An antibody Fv against the calponin-homology domain of Arabidopsis Fimbrin-3

The binder covers a largely helical surface of the calponin-homology domain of Arabidopsis thaliana Fimbrin-3. An arginine-bearing helix runs into a short basic loop, beside a patch of tryptophan, methionine and proline. All structures and binding effects here are computed estimates that experiments would have to confirm.

Target sequence: DMTDSEIISWANRKVRIMGRKSQIESFKDKSLSSGLFFLDLLWAVEPRVVNWNLVTKGESDDEKRLNATYIVSVARKLGCSVFLLPEDIVEVNQKMILILTASIMYWSL

Starting Fv: VH: QVQLVESGGGLVQPGGSLRLSCAASGFTFSSFHMSWVRQAPGKGLEWVSAIYDSRGRTYYADSVKGRFTISRDNSKNTLYLQMNSLRAEDTAVYYCARPDEDLDSAFAFGVWGQGTLVTVSS VL: QSALTQPASVSGSPGQSITISCTGTSSDNSDYVSVSWYQQHPGKAPKLMIYGDDNRPSGVSNRFSGSKSGNTASLTISGLQAGDEADYYCSSLSKNTVQKVFGTGTKVEIK

The predicted pose of the binder on its target:
Amino acid sequence: DMTDSEIISWANRKVRIMGRKSQIESFKDKSLSSGLFFLDLLWAVEPRVVNWNLVTKGESDDEKRLNATYIVSVARKLGCSVFLLPEDIVEVNQKMILILTASIMYWSL
Amino acid sequence: QVQLVESGGGLVQPGGSLRLSCAASGFTFSSFHMSWVRQAPGKGLEWVSAIYDSRGRTYYADSVKGRFTISRDNSKNTLYLQMNSLRAEDTAVYYCARPDEDLDSAFAFGVWGQGTLVTVSS
Amino acid sequence: QSALTQPASVSGSPGQSITISCTGTSSDNSDYVSVSWYQQHPGKAPKLMIYGDDNRPSGVSNRFSGSKSGNTASLTISGLQAGDEADYYCSSLSKNTVQKVFGTGTKVEIK
Repeated sequence: DMTDSEIISWANRKVRIMGRKSQIESFKDKSLSSGLFFLDLLWAVEPRVVNWNLVTKGESDDEKRLNATYIVSVARKLGCSVFLLPEDIVEVNQKMILILTASIMYWSL
Repeated sequence: QVQLVESGGGLVQPGGSLRLSCAASGFTFSSFHMSWVRQAPGKGLEWVSAIYDSRGRTYYADSVKGRFTISRDNSKNTLYLQMNSLRAEDTAVYYCARPDEDLDSAFAFGVWGQGTLVTVSS
Repeated sequence: QSALTQPASVSGSPGQSITISCTGTSSDNSDYVSVSWYQQHPGKAPKLMIYGDDNRPSGVSNRFSGSKSGNTASLTISGLQAGDEADYYCSSLSKNTVQKVFGTGTKVEIK
């Protein structure tokens, strides 16, 4: 029932409210490949599930894959989307990015 | 007229218990994270505890973990702090605090009560 | 470790500018999120002056400004006035413990 724009606005606000500065403009935003926005978002909805010592800078392909793998692990632990692969994040698969973001939103409600 | 009013402070012996209340009015109480912040006489501010929105998740400073319990009753617009096993170093003015609605920050406290004094002394 | 260190006092003359520092005790400032600043007059509850490192809430004079560089946040008060004489606290949130931390506090004195 919510538009893509409304989901993006919710996610950006949630991250900002918790004192983080990352944001996205669309589900195609190439900055998503680093994984850092989703780690900020997961931390914002449930701070206890993110251990920042496990988070990389997300600059190299290896660092991106590590962050993406960690995101998938946390999301599965929370019960968000079971069909998400790390590649969906690194390659910025728009449909899977939408599904992940919406799953986090509904979990947090 | 957004308002927070603390009550329940007083004199208590070490090892005793006390329950603080914070009555909220003028806003949708259930929509806000709430915190307790204390200030010992002549000392700085110390964050004590927070209770998050609808999920009711709680966080505590290390100095009070296991002794203090934060809770809320959204139907009564009231925040509580149950303080057990009180020590002399818990002597302080206790404030309840709320983020400002307009600032989009859960941890920038724009609304404060006047405080209630807790004195722990033999 | 979760401490934000401020100078115990800072003084200035009317009309001058002063700056209050707020430094994390760890060498890695990434453990803290954005910084807020509070003013407190004796016997009063604190008042929020700066949030998100450098933003002013509505109703706060533009004489107050915030900044953050590396491990240090700063509050600058320009055009110092008698009413600015108060205690000032910085505050932030530890990402890993989700514990809010206040700085040690700074007394501003007008001479």

Numbering is sequential along each chain. Heavy-chain and light-chain residues belong to the binder. Each mutant is compared with the parent sequence, the best design up to that point.

The first mutant is light-chain Leu93Tyr/Lys95Arg. Leu93 rests on target Trp43, while Lys95 lies against target Arg20, Trp43 and Trp52 and hydrogen-bonds to Trp43 through its backbone. The mutant comes out far behind in the prediction, with no reliable binding pose. Larger side chains may not fit around Trp43.

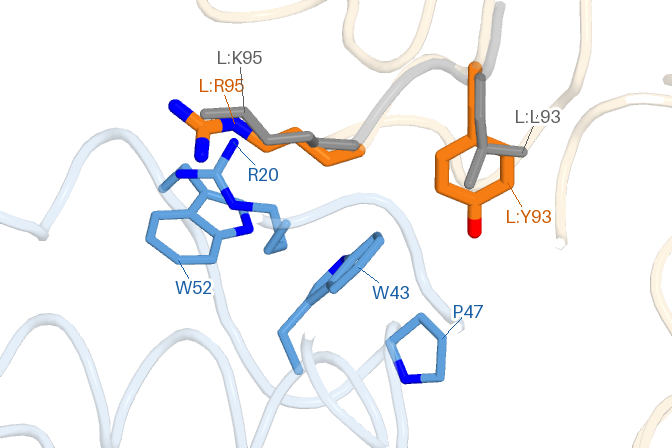
Light-chain Leu93Tyr/Lys95Arg near target Arg20, Trp43 and Trp52, with old side chains gray, new ones orange and target residues blue. Throughout, dashed lines are the polar contacts of just the one model drawn; a bond that most other predictions lack is treated as absent in the text.

Heavy-chain Asp104Gln is paired with light-chain Ser34Gln. Asp104 forms salt bridges with target Arg13 and Arg16, and Ser34 grazes target Gly19. The modelled interaction gets weaker. Gln34 hydrogen-bonds to the Gly19 backbone, but Gln104 only brushes the arginines, and heavy-chain Arg55 loses its bond to target Trp107. Which change matters is unclear.

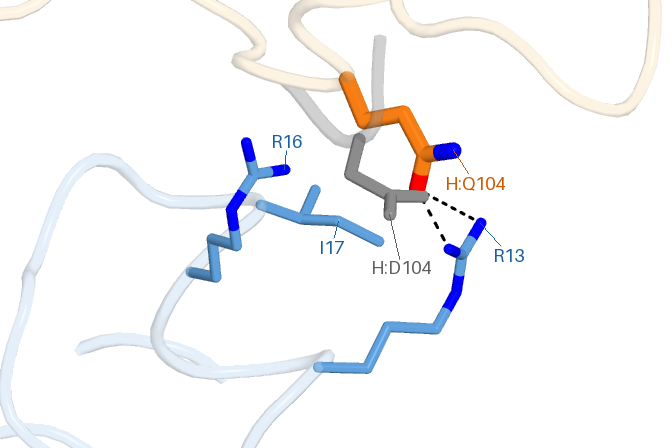
Heavy-chain Asp104Gln with target Arg13, Arg16 and Ile17.

Heavy-chain Tyr59Thr and light-chain Val33Pro replace residues resting on target Arg48 and Gly19, respectively. The pair is computed to be strongly unfavorable, and the model cannot place the Fv with confidence. Proline may distort CDR-L1, or the tyrosine ring may be missed.

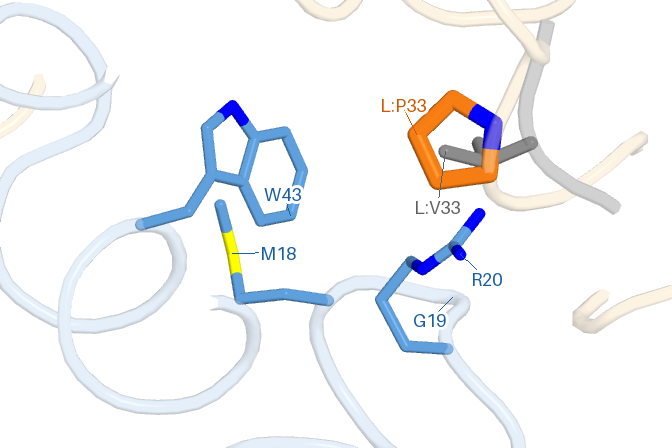
Light-chain Val33Pro with target Met18, Gly19, Arg20 and Trp43.

Heavy-chain Arg55Ile/Arg57Ile alters CDR-H2, where Arg55 hydrogen-bonds to the backbone of target Trp107 and Arg57 forms a salt bridge with target Glu46. This mutant scores far below the parent sequence, and its pose is uncertain. Isoleucine can make neither polar contact, and losing the Glu46 pairing may be part of the cost.

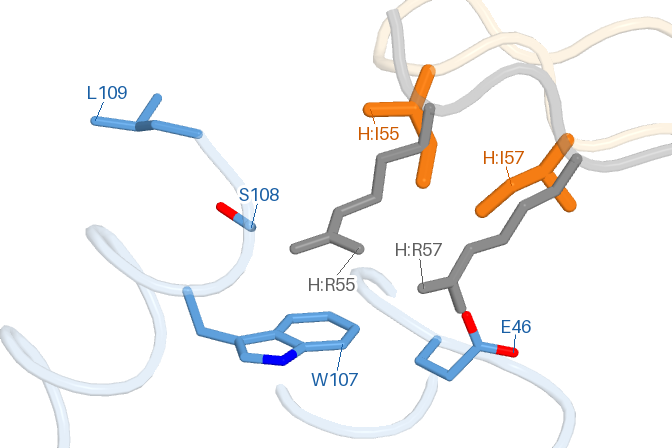
Heavy-chain Arg55Ile/Arg57Ile with target Glu46, Trp107 and Ser108.

Heavy-chain Ser105Glu comes with light-chain Val33Thr. Ser105 skims target Ile17, and Val33 sits on target Gly19. The modelled interface improves greatly, making this the parent sequence. Thr33 contacts both Gly19 and target Trp43, Glu105 lightly touches target Arg16, Ile17 and Gly19, and heavy-chain Arg55 loses its Trp107 bond. These small shifts hardly explain the gain, though an extra acid and a hydroxyl plausibly suit this basic surface.

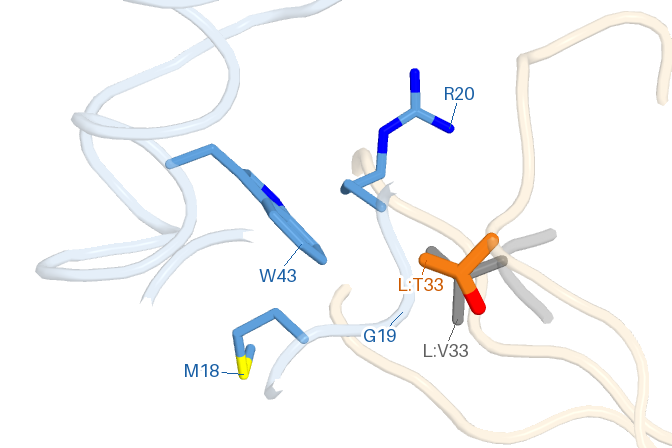
Light-chain Val33Thr with target Met18, Gly19, Arg20 and Trp43.

Heavy-chain Asp104Gln returns, with light-chain Leu93Asn. Asp104 now pairs with target Arg13, and Leu93 still rests on target Trp43. The result scores below the parent sequence. Gln104 forms no salt bridge and Asn93 keeps no lasting contact. A small polar amide is probably a poor substitute for leucine against a tryptophan ring.

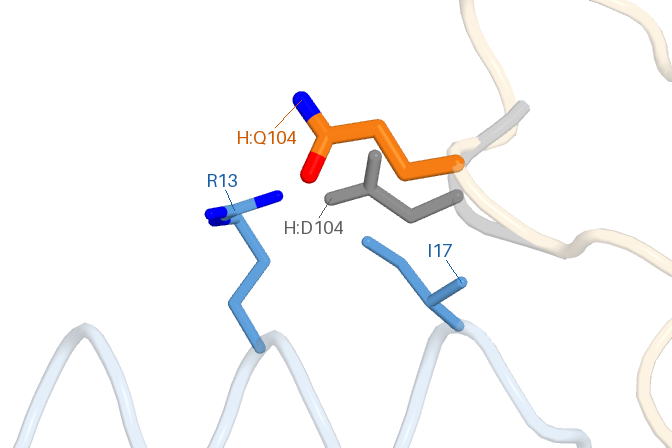
Heavy-chain Asp104Gln with target Arg13 and Ile17.

In light-chain Gly52Gln/Asn96Trp, the old glycine bonds through its backbone to target Lys21, and the asparagine bonds to the backbone of target Trp52. The modelled interaction gets much weaker. Gln52 lies against target Arg16 and Trp96 against target Trp52 and Asn53, but both original bonds disappear. Added bulk seems not to compensate, and light-chain position 52 may lack room for a side chain.

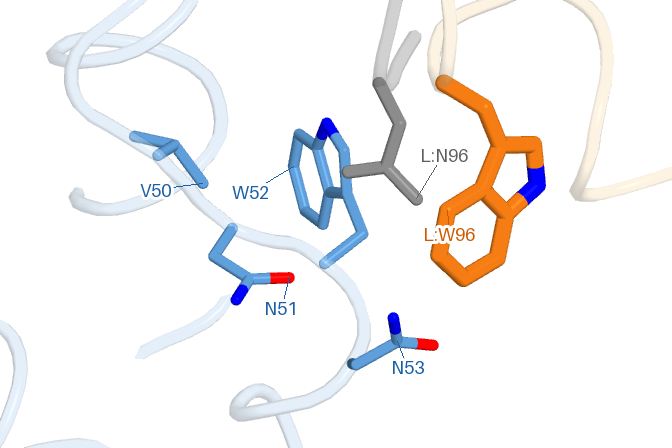
Light-chain Asn96Trp with target Asn51, Trp52 and Asn53.

Heavy-chain Asp104Ala is combined with light-chain Asp54Ile. Asp104 has its salt bridge to target Arg13, while Asp54 just reaches target Lys21. The prediction is essentially unchanged. Ala104 loses the bridge, Ile54 has no stable contact, and heavy-chain Arg55 regains its bond to target Trp107. The bridge thus appears dispensable here, so its loss alone is a doubtful explanation for the Gln104 results.

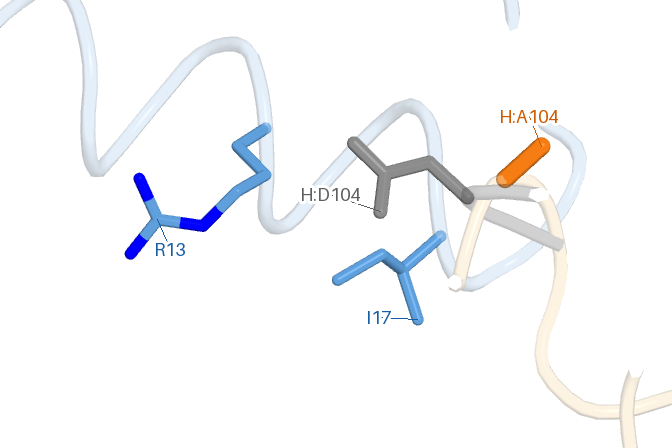
Heavy-chain Asp104Ala with target Arg13 and Ile17.

Heavy-chain Arg55Lys/Asp104Glu keeps both charges. Arg55 grazes target Trp107 and Ser108, and Asp104 pairs with target Arg13. The mutant scores level with the parent sequence, which stays. Lys55 remains peripheral, and the longer Glu104 reaches both Arg13 and target Arg16. An extra salt bridge may be worth little when exposed to water.

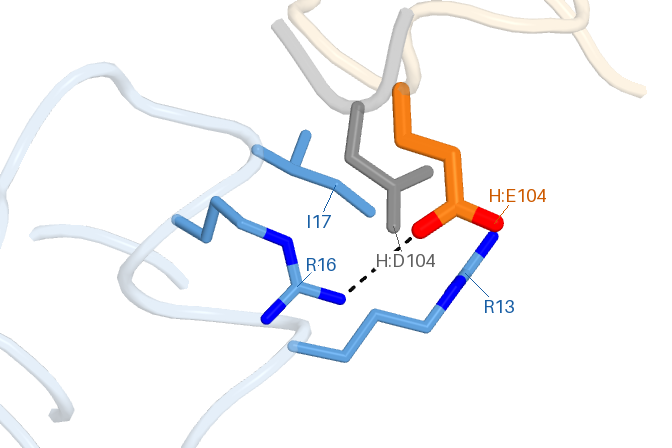
Heavy-chain Asp104Glu with target Arg13, Arg16 and Ile17.

Heavy-chain Arg57Ile accompanies the light-chain reversion Thr33Val. Arg57 pairs with target Glu46, and Thr33 lies on target Gly19 and Trp43. The modelled interface deteriorates. Ile57 scarcely meets Glu46, while Val33 keeps the threonine's contacts and adds target Arg20. Each swap puts a nonpolar group beside a charge, so either could be responsible.

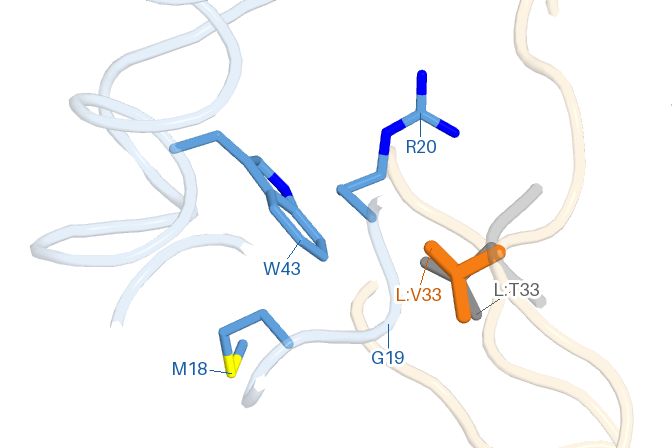
Light-chain Thr33Val with target Gly19, Arg20 and Trp43.

Light-chain Gly52Asp/Lys95Asn changes the glycine bonded to target Lys21 and the lysine spanning target Arg20, Trp43 and Trp52. It is computed to be highly unfavorable. Asp52 gains salt bridges with target Arg16 and Lys21, but Asn95 only brushes Trp52, and light-chain Thr33 loses its packing. Lysine's long hydrocarbon stem may matter more than its repulsion from Arg20, or replacing glycine may again be costly.

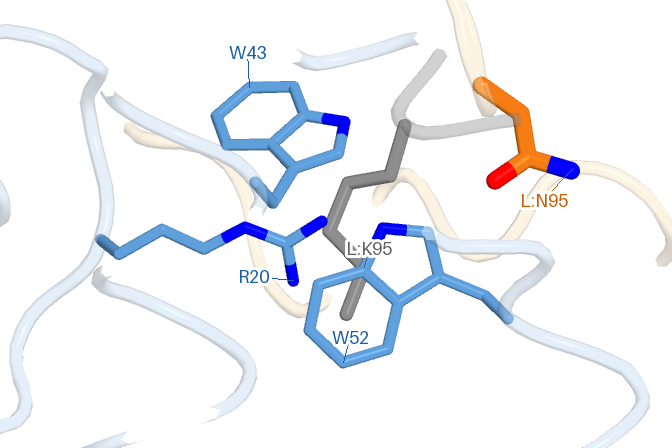
Light-chain Lys95Asn with target Arg20, Trp43 and Trp52.

Heavy-chain Tyr52Trp/Glu105Gly replaces a ring resting on target Met18 and an acid skimming target Arg16, Ile17 and Gly19. The mutant comes out behind in the prediction. Trp52 keeps Met18 and adds target Pro47, whereas Gly105 loses contact. Less negative charge or a floppier CDR-H3 could explain this, as could the bulkier ring.

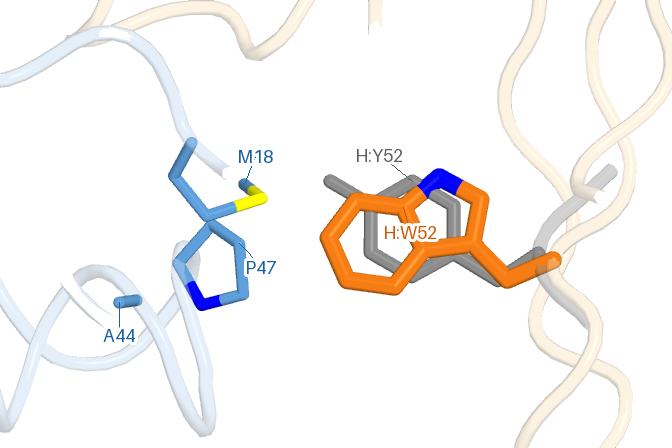
Heavy-chain Tyr52Trp with target Met18, Ala44 and Pro47.

In heavy-chain Arg55Thr/Ala106Met, the arginine starts at the fringe of target Trp107 and Ser108, and the alanine shares a backbone hydrogen bond with target Ile17. The modelled interaction holds steady, and the parent sequence is kept. Thr55 has no persistent contact, while Met106 preserves the bond, presumably because it needs only main-chain atoms.

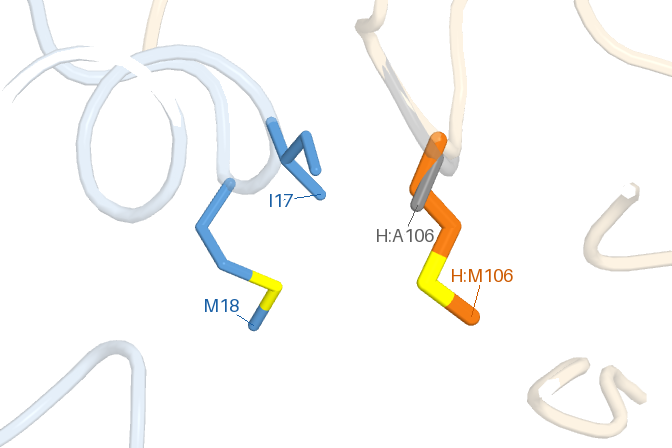
Heavy-chain Ala106Met with target Ile17 and Met18.

Heavy-chain Asp104Glu is next paired with light-chain Ser30Asp. Asp104 bridges to target Arg13, and Ser30 has no regular partner. This mutant comes out ahead in the prediction and becomes the parent sequence. Glu104 pairs with target Arg13 and Arg16, and Asp30 with target Arg20. Light-chain Thr33 trades its packing for a hydrogen bond to Arg20, while light-chain Tyr32 engages target Lys21 and Ser22. Since Glu104 made little difference earlier, Asp30 may be helping CDR-L1 settle on the basic loop, though neither swap is tested alone.

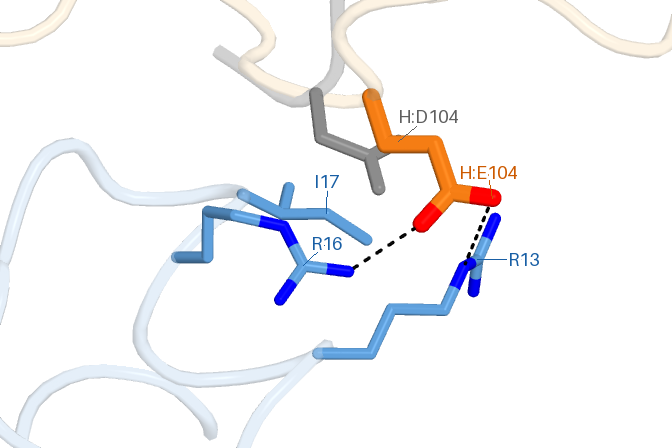
Heavy-chain Asp104Glu with target Arg13, Arg16 and Ile17.

Light-chain Ser34Thr/Val98Met enlarges a serine backbone-bonded to target Gly19 and a valine resting on target Trp43 and Pro47. The computed effect is neutral, so neither swap is kept. Thr34 adds another bond to Gly19 and Met98 reaches target Met18, but heavy-chain Glu104 loses target Arg13 and light-chain Thr33 loses target Arg20. Gains and losses may cancel.

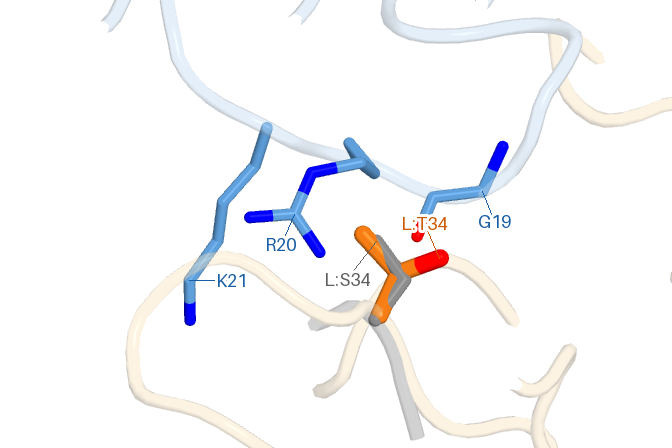
Light-chain Ser34Thr with target Gly19, Arg20 and Lys21.

Heavy-chain Tyr59Arg is joined by light-chain Tyr32Leu. Tyr59 grazes target Pro47, while Tyr32 shares a backbone bond with target Lys21 and lies on target Ser22. The modelled interface deteriorates sharply. Arg59 sits near the like-charged target Arg48, Leu32 loses contact, and light-chain Asp30 parts from target Arg20. Both charge repulsion and a displaced CDR-L1 are plausible causes.

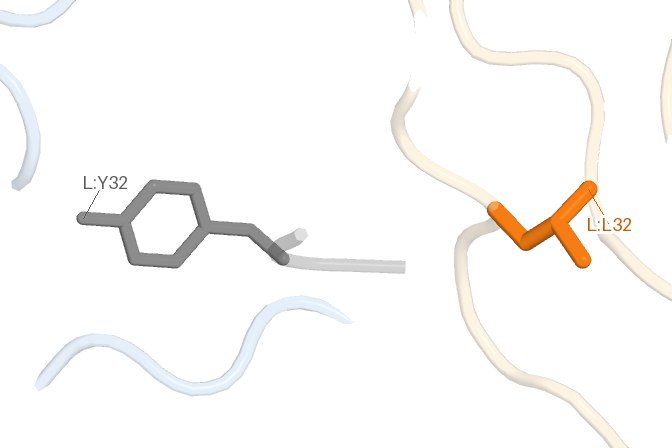
Light-chain Tyr32Leu, with the old binder laid onto the new pose and no target residue close enough to be drawn.

Heavy-chain Leu103Ala comes with light-chain Leu93Glu. Leu103 makes no consistent target contact, whereas Leu93 nestles against target Met18 and Trp43. The mutant scores far below the parent sequence. Ala103 also stays clear of the target, and Glu93 only skims the patch. A charge probably suits this nonpolar spot badly, although Leu103 could have a role in shaping CDR-H3.

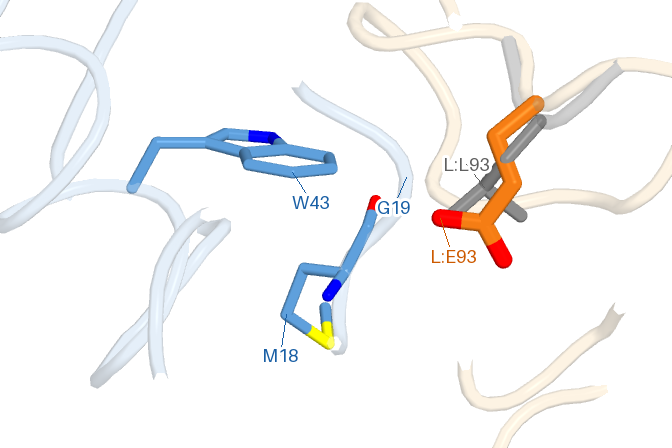
Light-chain Leu93Glu with target Met18, Gly19 and Trp43.

The best design carries heavy-chain Asp104Glu/Ser105Glu and light-chain Ser30Asp/Val33Thr. It comes out far ahead of the start in the prediction, with a confidently modelled interface.

Final Fv: VH: QVQLVESGGGLVQPGGSLRLSCAASGFTFSSFHMSWVRQAPGKGLEWVSAIYDSRGRTYYADSVKGRFTISRDNSKNTLYLQMNSLRAEDTAVYYCARPDEDLEEAFAFGVWGQGTLVTVSS VL: QSALTQPASVSGSPGQSITISCTGTSSDNDDYTSVSWYQQHPGKAPKLMIYGDDNRPSGVSNRFSGSKSGNTASLTISGLQAGDEADYYCSSLSKNTVQKVFGTGTKVEIK

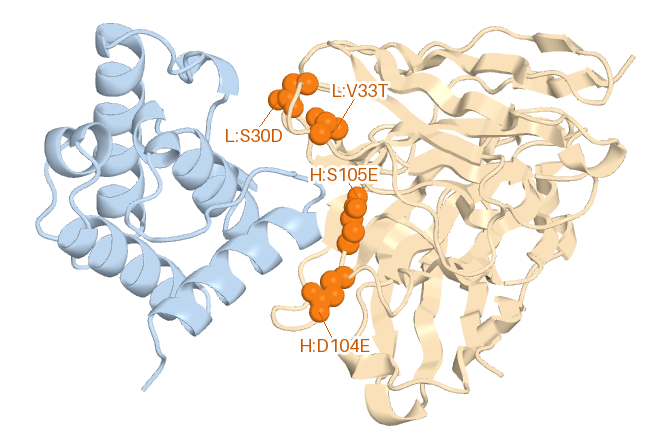
The final complex, with the target pale blue, the binder pale orange and side chains that differ from the start as orange spheres.

The predictions favor acidic and small polar side chains along the target's basic stretch from Arg13 to Lys21: glutamates at heavy-chain 104 and 105, aspartates at light-chain 30 and 53, and threonine at light-chain 33. Backbone bonds from heavy-chain 106 and light-chain 32 and 34 follow the same stretch. The target's Met18, Trp43, Pro47 and Trp52 patch is best met by the hydrocarbon of light-chain Leu93, Lys95 and Val98 and heavy-chain Tyr52, while target Glu46 pairs with heavy-chain Arg57. Heavy-chain 55 and 106 appear tolerant.

Because the swaps come in pairs, the warnings are tentative. The predictions disfavor polar or bulky replacements for light-chain Leu93, changes to light-chain Gly52 or Lys95, proline at light-chain 33, loss of light-chain Tyr32 or heavy-chain Arg57, and positive charge beside target Arg48. Extra salt bridges appear useful only when the nonpolar packing around target Trp43 survives.